Student: What is the target, and where does the binder sit?

Tutor: It is a RelE/ParE family toxin from a type II toxin-antitoxin system of Gammaproteobacteria. The binder, a nanobody, is modelled against a mostly helical surface with a strand at its edge. The structures and the changes in binding are all computational predictions, not experimental observations.

Student: The target sequence is: MATLILHPEAEDDLERIWRLDRWAASRLIALLEEFEGNEGLLDRLSQNFFHREPPGQFDVQYWIEVRDTGRNVFRLKVWDANDQLLPYRVIYAYKPIEDEYHILAIAPREWDYDLEHKLSKRILQAYDEL

The starting nanobody is: QVQLVETGGGLVQTGGSLRLSCKASGRYLFSYDMGWFRQAPGKERDFVAKIDSVDGSTTYADSVKGRFTISRDNASNMVYLLMNNLKPEDTAVYYCAADFGIFPGRTSPGDFDYWGQGTQVTVSS

Numbering runs sequentially along each chain, without an antibody scheme. How do the two meet?

Tutor: In the nanobody's CDR1 loop, Tyr28 and Phe30 cover target Leu14 and Ile29, while Arg27 pairs with target Glu36. CDR2 meets target Trp18, and CDR3 lies along target Trp18, Arg22, Trp23 and Ser26. Each trial mutates the incumbent, the best nanobody so far, and is compared with it.

Student: The first trial makes S31E, V54L and F103L. Ser31 and Val54 rest on target Trp18, Val54 also reaches target Arg19 and Arg22, and Phe103 lies against target Trp23. What happens?

Tutor: Together they are predicted to diminish binding greatly. No reliable pose emerges, so contacts cannot tell us which mutation is responsible.

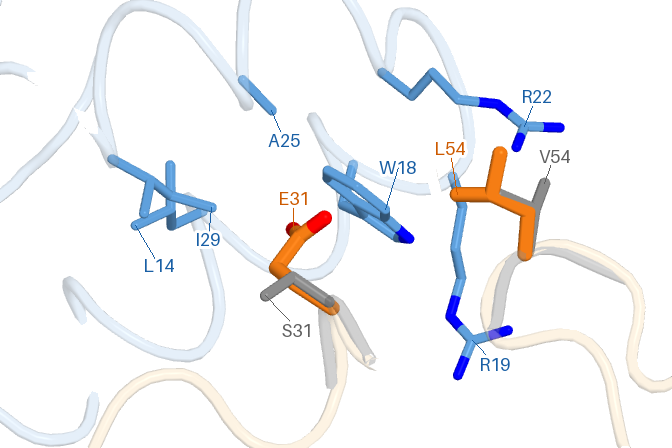
V54L and S31E are overlaid on the earlier pose near target Trp18 and Arg22, with old side chains gray, new ones orange and target residues blue. Dashes in these pictures mark polar contacts in a single prediction; the discussion ignores those that don't recur across predictions.

Student: What about R27F, S53F and P104Q? Arg27 bonds to target Glu36 and the target's Leu4 backbone, Ser53 hydrogen-bonds to target Trp18, and Pro104 grazes target Arg22.

Tutor: Predicted binding is sharply diminished, and the nanobody's placement becomes uncertain. Phenylalanine side chains cannot make those polar bonds, which may contribute.

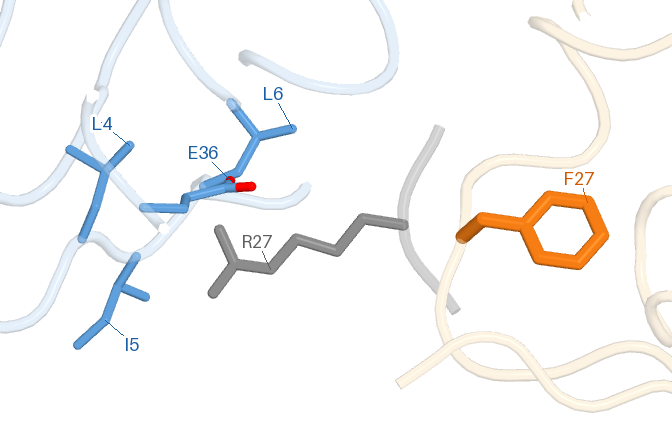
R27F is superimposed on the earlier pose beside target Leu4 and Glu36.

Student: Next come Y28F, Y32W and I102L. Tyr28 covers target Leu6, Leu14, Ile29, Leu32 and Glu33 and hydrogen-bonds to target Glu36. Tyr32 brushes target Glu33, and Ile102 meets target Arg22, Trp23 and Ser26.

Tutor: These are predicted to leave binding about the same, so the incumbent stays. Phe28 keeps only target Leu6, Leu14 and Ile29, Trp32 makes no lasting contact, and Leu102 keeps isoleucine's partners. Binder Phe100 loses target Ile29. The Tyr28 hydroxyl seems dispensable in this combination.

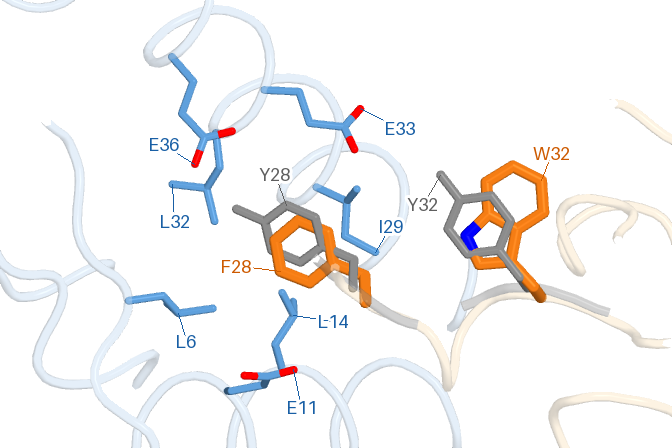
Y28F and Y32W appear with target Leu6, Leu14, Ile29, Glu33 and Glu36.

Student: And S31W alone, replacing the serine that sits against target Trp18?

Tutor: That mutation is predicted to diminish binding severely, leaving no dependable pose. A large, rigid indole probably cannot fit where serine does.

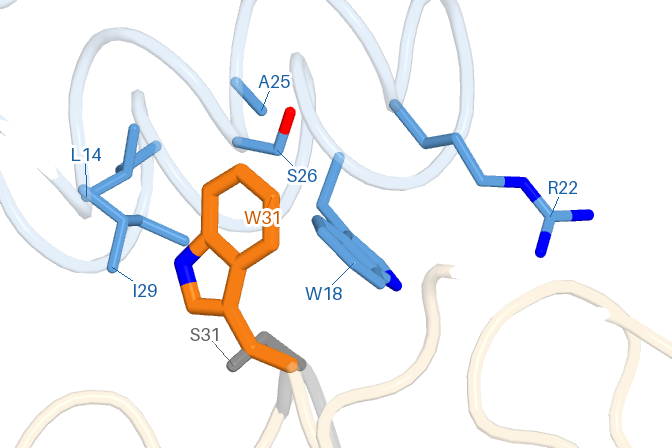
S31W is laid onto the earlier pose near target Trp18 and Ile29.

Student: How does G101E fare? The glycine's backbone hydrogen-bonds to target Arg22.

Tutor: Binding is predicted to diminish steeply, and the nanobody cannot be placed with confidence. The loop may need glycine's flexibility, or lack room for glutamate.

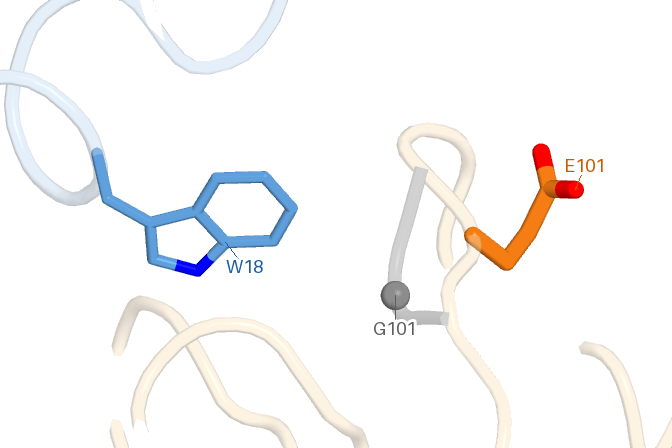
G101E is shown beside target Trp18.

Student: Now F30N, S31L and F100W. All three old residues touch target Trp18. Phe30 also covers target Leu14, Glu15 and Ile29, and Phe100 reaches target Ser26 and Ile29.

Tutor: This set is predicted to diminish binding greatly, with no trustworthy pose. Removing a ring from a hydrophobic patch while enlarging its neighbours could spoil the fit, but the effects cannot be separated.

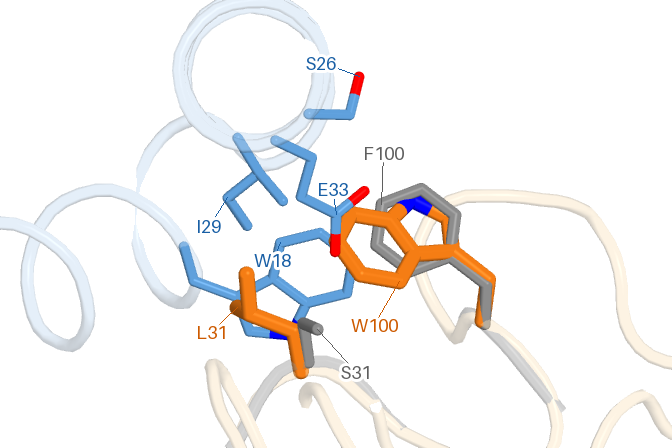
F100W and S31L are overlaid on the earlier pose by target Trp18, Ser26 and Ile29.

Student: What of F103L, R106G and G110S? Phe103 leans on target Trp23, while the other two have no stable target partner.

Tutor: They are predicted to diminish binding. Leu103 leaves target Trp23 and merely skims target Arg22, and binder Phe100 loses target Ile29. A six-membered aromatic ring may suit that tryptophan better, though the other mutations could matter too.

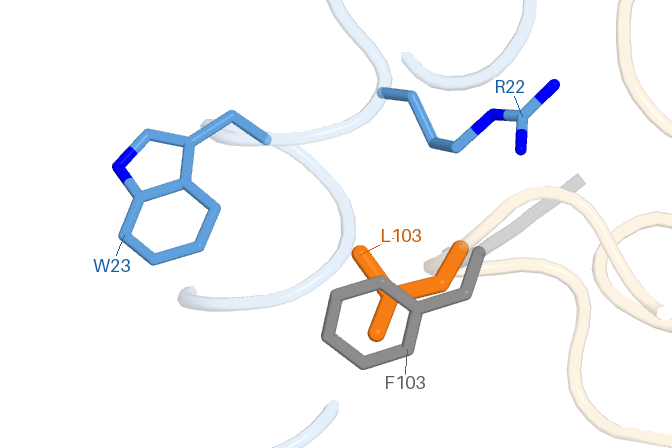
F103L appears with target Arg22 and Trp23.

Student: Then F100R and I102L. Phe100 touches target Trp18, Ser26 and Ile29, and Ile102 touches target Arg22, Trp23 and Ser26.

Tutor: The pair is predicted to boost binding, and this design becomes the incumbent. Arg100 stays against target Trp18 and forms a salt bridge with target Glu33. Leu102 adds target Trp18 to isoleucine's partners. Arginine plausibly suits this spot because it can lie along a ring while reaching an acid, but the credit belongs to the pair.

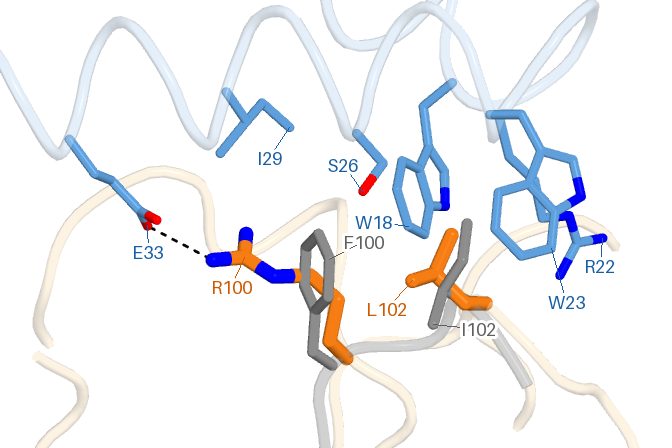
I102L and F100R are shown among target Trp18, Arg22, Trp23 and Glu33.

Student: How about Y32K, S53V and F103W? Tyr32 now has no steady partner, Ser53 hydrogen-bonds to target Trp18, and Phe103 rests on target Trp23.

Tutor: The prediction is greatly diminished binding, without a reliable pose. Losing serine's hydroxyl, enlarging the ring or adding a charge could each be responsible.

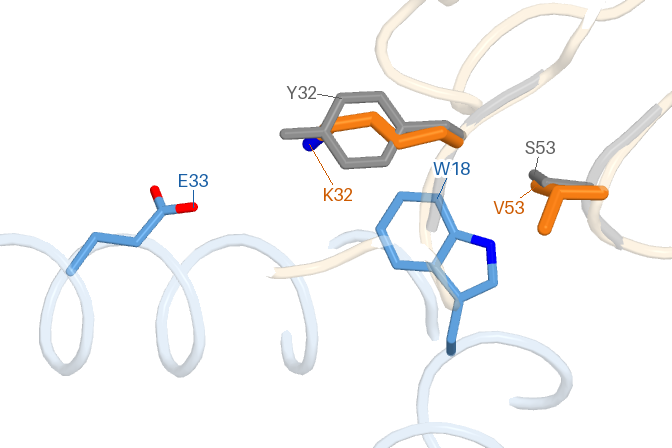
S53V and Y32K are superimposed on the earlier pose near target Trp18 and Glu33.

Student: D52L changes an aspartate with no consistent target contact. What follows?

Tutor: It is predicted to boost binding and is carried forward. Leu52 makes no steady contact either, and binder Gly101 loses its backbone bond to target Arg22. Contacts don't explain the gain, which might come from a change in CDR2's shape.

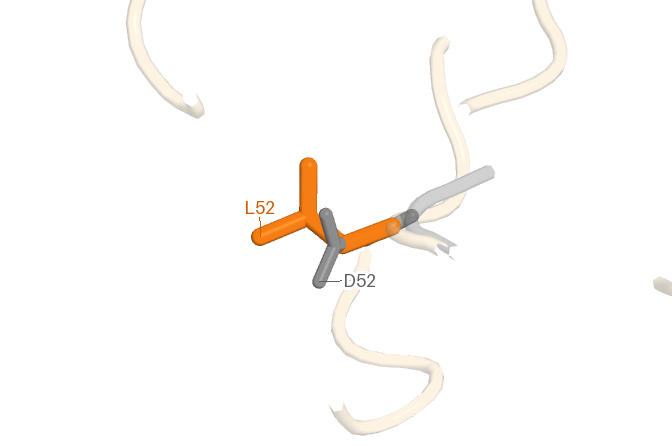
D52L is shown with no target residue near enough to draw.

Student: Next are Y28F, S31R and P104Q. Tyr28 covers the patch around target Leu14 and bonds to target Glu36, Ser31 touches target Trp18, and Pro104 grazes target Arg22.

Tutor: This trial is predicted to diminish binding. Arg31 meets target Trp18 and Ile29 and pairs with target Glu33, but binder Arg100 loses target Trp18. Phe28 gives up target Leu32, Glu33 and Glu36, and picks up target Glu11 as binder Phe30 loses it. Gln104 remains peripheral. The two binder arginines may compete for the same space.

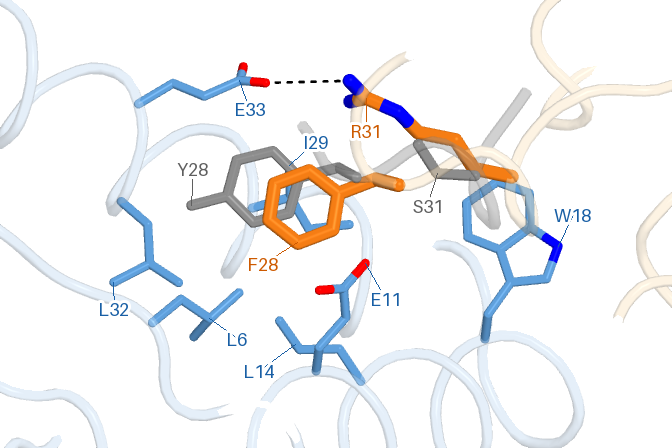
Y28F and S31R appear with target Leu14, Trp18, Ile29 and Glu33.

Student: And S53E, V54L and R100L? All three old residues contact target Trp18, with Val54 also on target Arg22 and Arg100 paired with target Glu33.

Tutor: They are predicted to diminish binding sharply. Glu53 keeps the bond to target Trp18 and gains salt bridges to target Arg19 and Arg22. However, Leu54 only brushes target Arg22, Leu100 cannot pair with target Glu33, and several contacts shift elsewhere. The new bridges apparently fail to offset the losses.

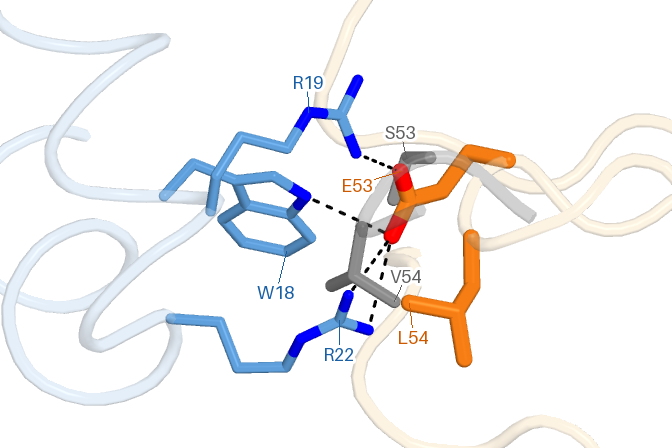
S53E and V54L are shown facing target Trp18, Arg19 and Arg22.

Student: What do D99E, F103Y and G110S do? Of the old residues, only Phe103 has a steady partner, target Trp23.

Tutor: Predicted binding gets a boost, so all three join the incumbent. Tyr103 keeps a ring against target Trp23, while Glu99 and Ser110 make no lasting target contact. The contacts offer no clear explanation.

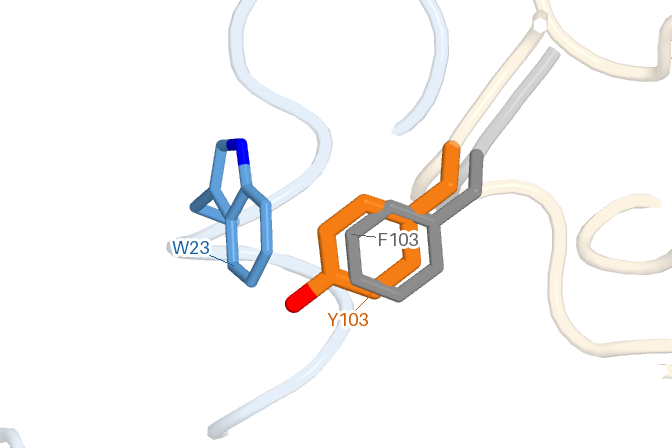
F103Y is shown next to target Trp23.

Student: Now R27N, F30G and G101D. Arg27 forms a salt bridge with target Glu36, Phe30 covers target Leu14, Glu15, Trp18 and Ile29, and Gly101 lightly touches target Trp18 and Arg22. How do they fare?

Tutor: These mutations are predicted to diminish binding severely, and no convincing pose remains. Asparagine lacks arginine's charge, glycine leaves no side chain to cover the hydrophobic patch, and aspartate may strain the loop at 101. Any of these could contribute.

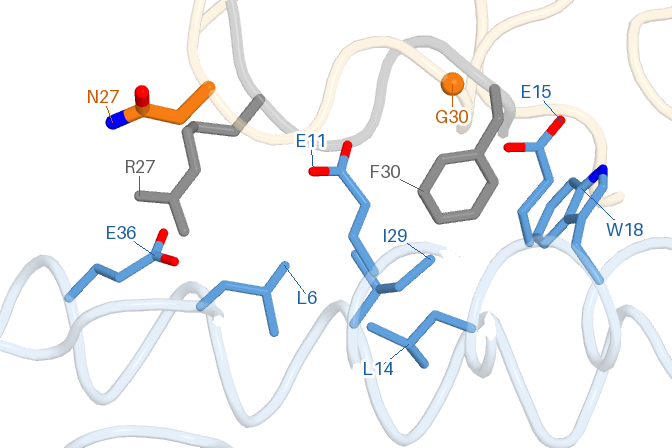
F30G and R27N are overlaid on the earlier pose near target Leu14, Trp18, Ile29 and Glu36.

Student: What if Y103F alone restores phenylalanine, where the tyrosine touches target Trp23?

Tutor: Binding is predicted to stay about level, and the incumbent keeps Tyr103. Either ring contacts target Trp23, so the hydroxyl seems to add little. The gain that accompanies F103Y may therefore owe more to D99E, G110S or both.

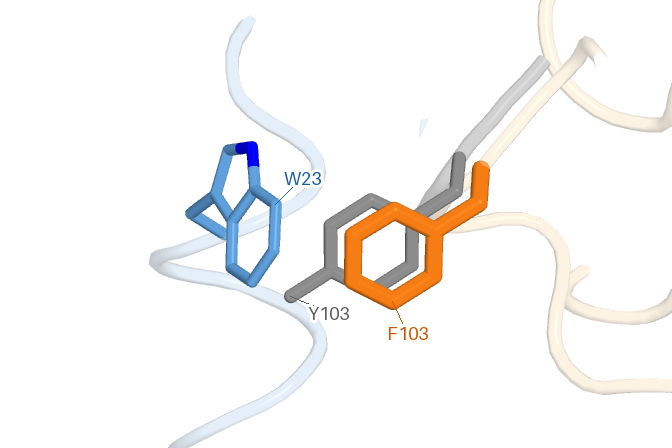
Y103F appears beside target Trp23.

Student: What about M34F, R100I and L102I? Met34 has no regular target partner. Arg100 lies on target Trp18 and pairs with target Glu33. Leu102 touches target Trp18, Arg22, Trp23 and Ser26, and its backbone hydrogen-bonds to that arginine.

Tutor: The three are predicted to diminish binding greatly. Ile100 touches target Trp18 and Ser26 but has no salt bridge, Ile102 keeps leucine's partners without the backbone bond, and Phe34 stays out of the interface. Binder Ser53 and Val54 both lose target Trp18, although binder Arg27 and Tyr32 gain hydrogen bonds to the target's Leu4 backbone and Glu33, respectively. Both trials that put an aliphatic residue at 100 fare badly, which suggests the charge matters, though neither isolates it.

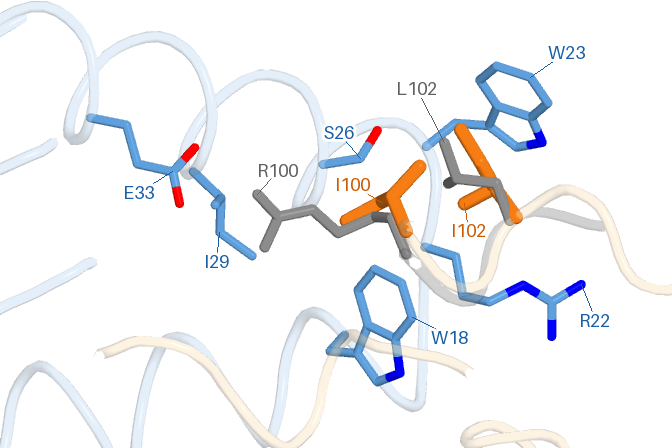
L102I and R100I are shown among target Trp18, Arg22, Trp23, Ser26 and Glu33.

Student: And L52D with L102I? Leu52 has no persistent target contact, while Leu102 sits against target Trp18, Arg22, Trp23 and Ser26.

Tutor: Returning to these starting residues is predicted to diminish binding. Asp52 just grazes target Arg22, and Ile102 keeps only target Trp23 and Ser26. The backbones of binder Val54 and Gly101 regain bonds to target Arg19 and Arg22, respectively, apparently without making up the difference. The result fits the gain from D52L alone, so isoleucine's share is uncertain.

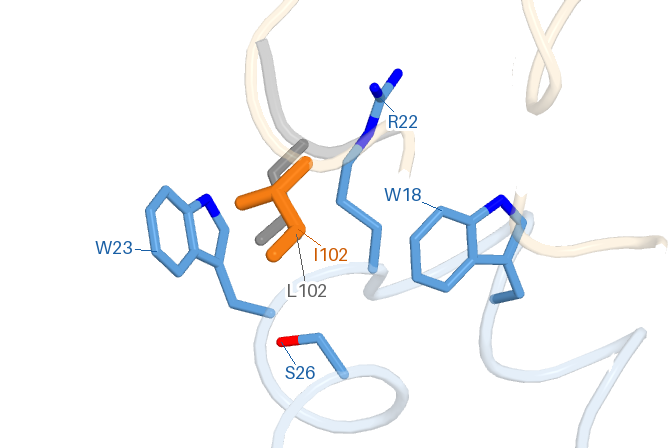
L102I appears with target Trp18, Arg22, Trp23 and Ser26.

Student: Which design is best overall?

Tutor: It is the incumbent carrying D52L, D99E, F100R, I102L, F103Y and G110S. Together these are predicted to boost binding greatly over the start, with a confidently modelled interface.

Its sequence is: QVQLVETGGGLVQTGGSLRLSCKASGRYLFSYDMGWFRQAPGKERDFVAKILSVDGSTTYADSVKGRFTISRDNASNMVYLLMNNLKPEDTAVYYCAAERGLYPGRTSPSDFDYWGQGTQVTVSS

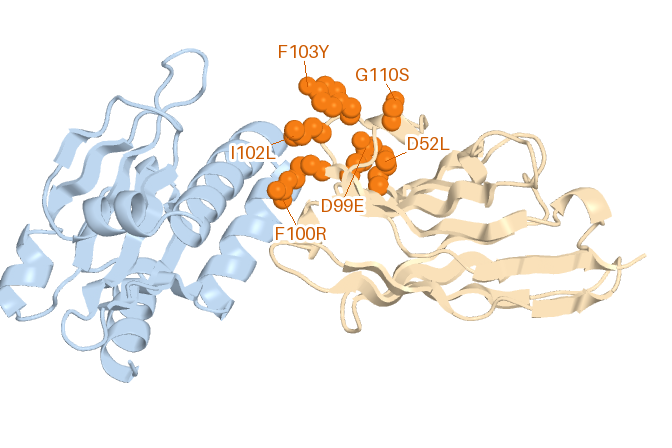
The final complex shows the target in pale blue and the binder in pale orange, with side chains that differ from the start as orange spheres.

Student: So what does this target want from a binder?

Tutor: The predictions favor surrounding target Trp18 with all three loops. On the binder, that means a small Ser31, a hydrogen-bonding Ser53, a compact Val54 and a Leu102 that also reaches target Arg22, Trp23 and Ser26. They favor aromatic rings at binder positions 28 and 30 over target Leu14 and Ile29, and phenylalanine or tyrosine at 103 against target Trp23. Binder Arg27 and Arg100 supply positive charges for target Glu36 and Glu33, respectively. Leucine is preferred to aspartate at binder position 52, for reasons the contacts don't reveal.

The clearest things to avoid in the binder are tryptophan at 31 and glutamate in place of Gly101, since each alone is predicted to diminish binding severely. The predictions also disfavor removing the Phe30 ring, replacing either interface arginine, or enlarging Ser53 and Val54, although that evidence comes only from combined mutations.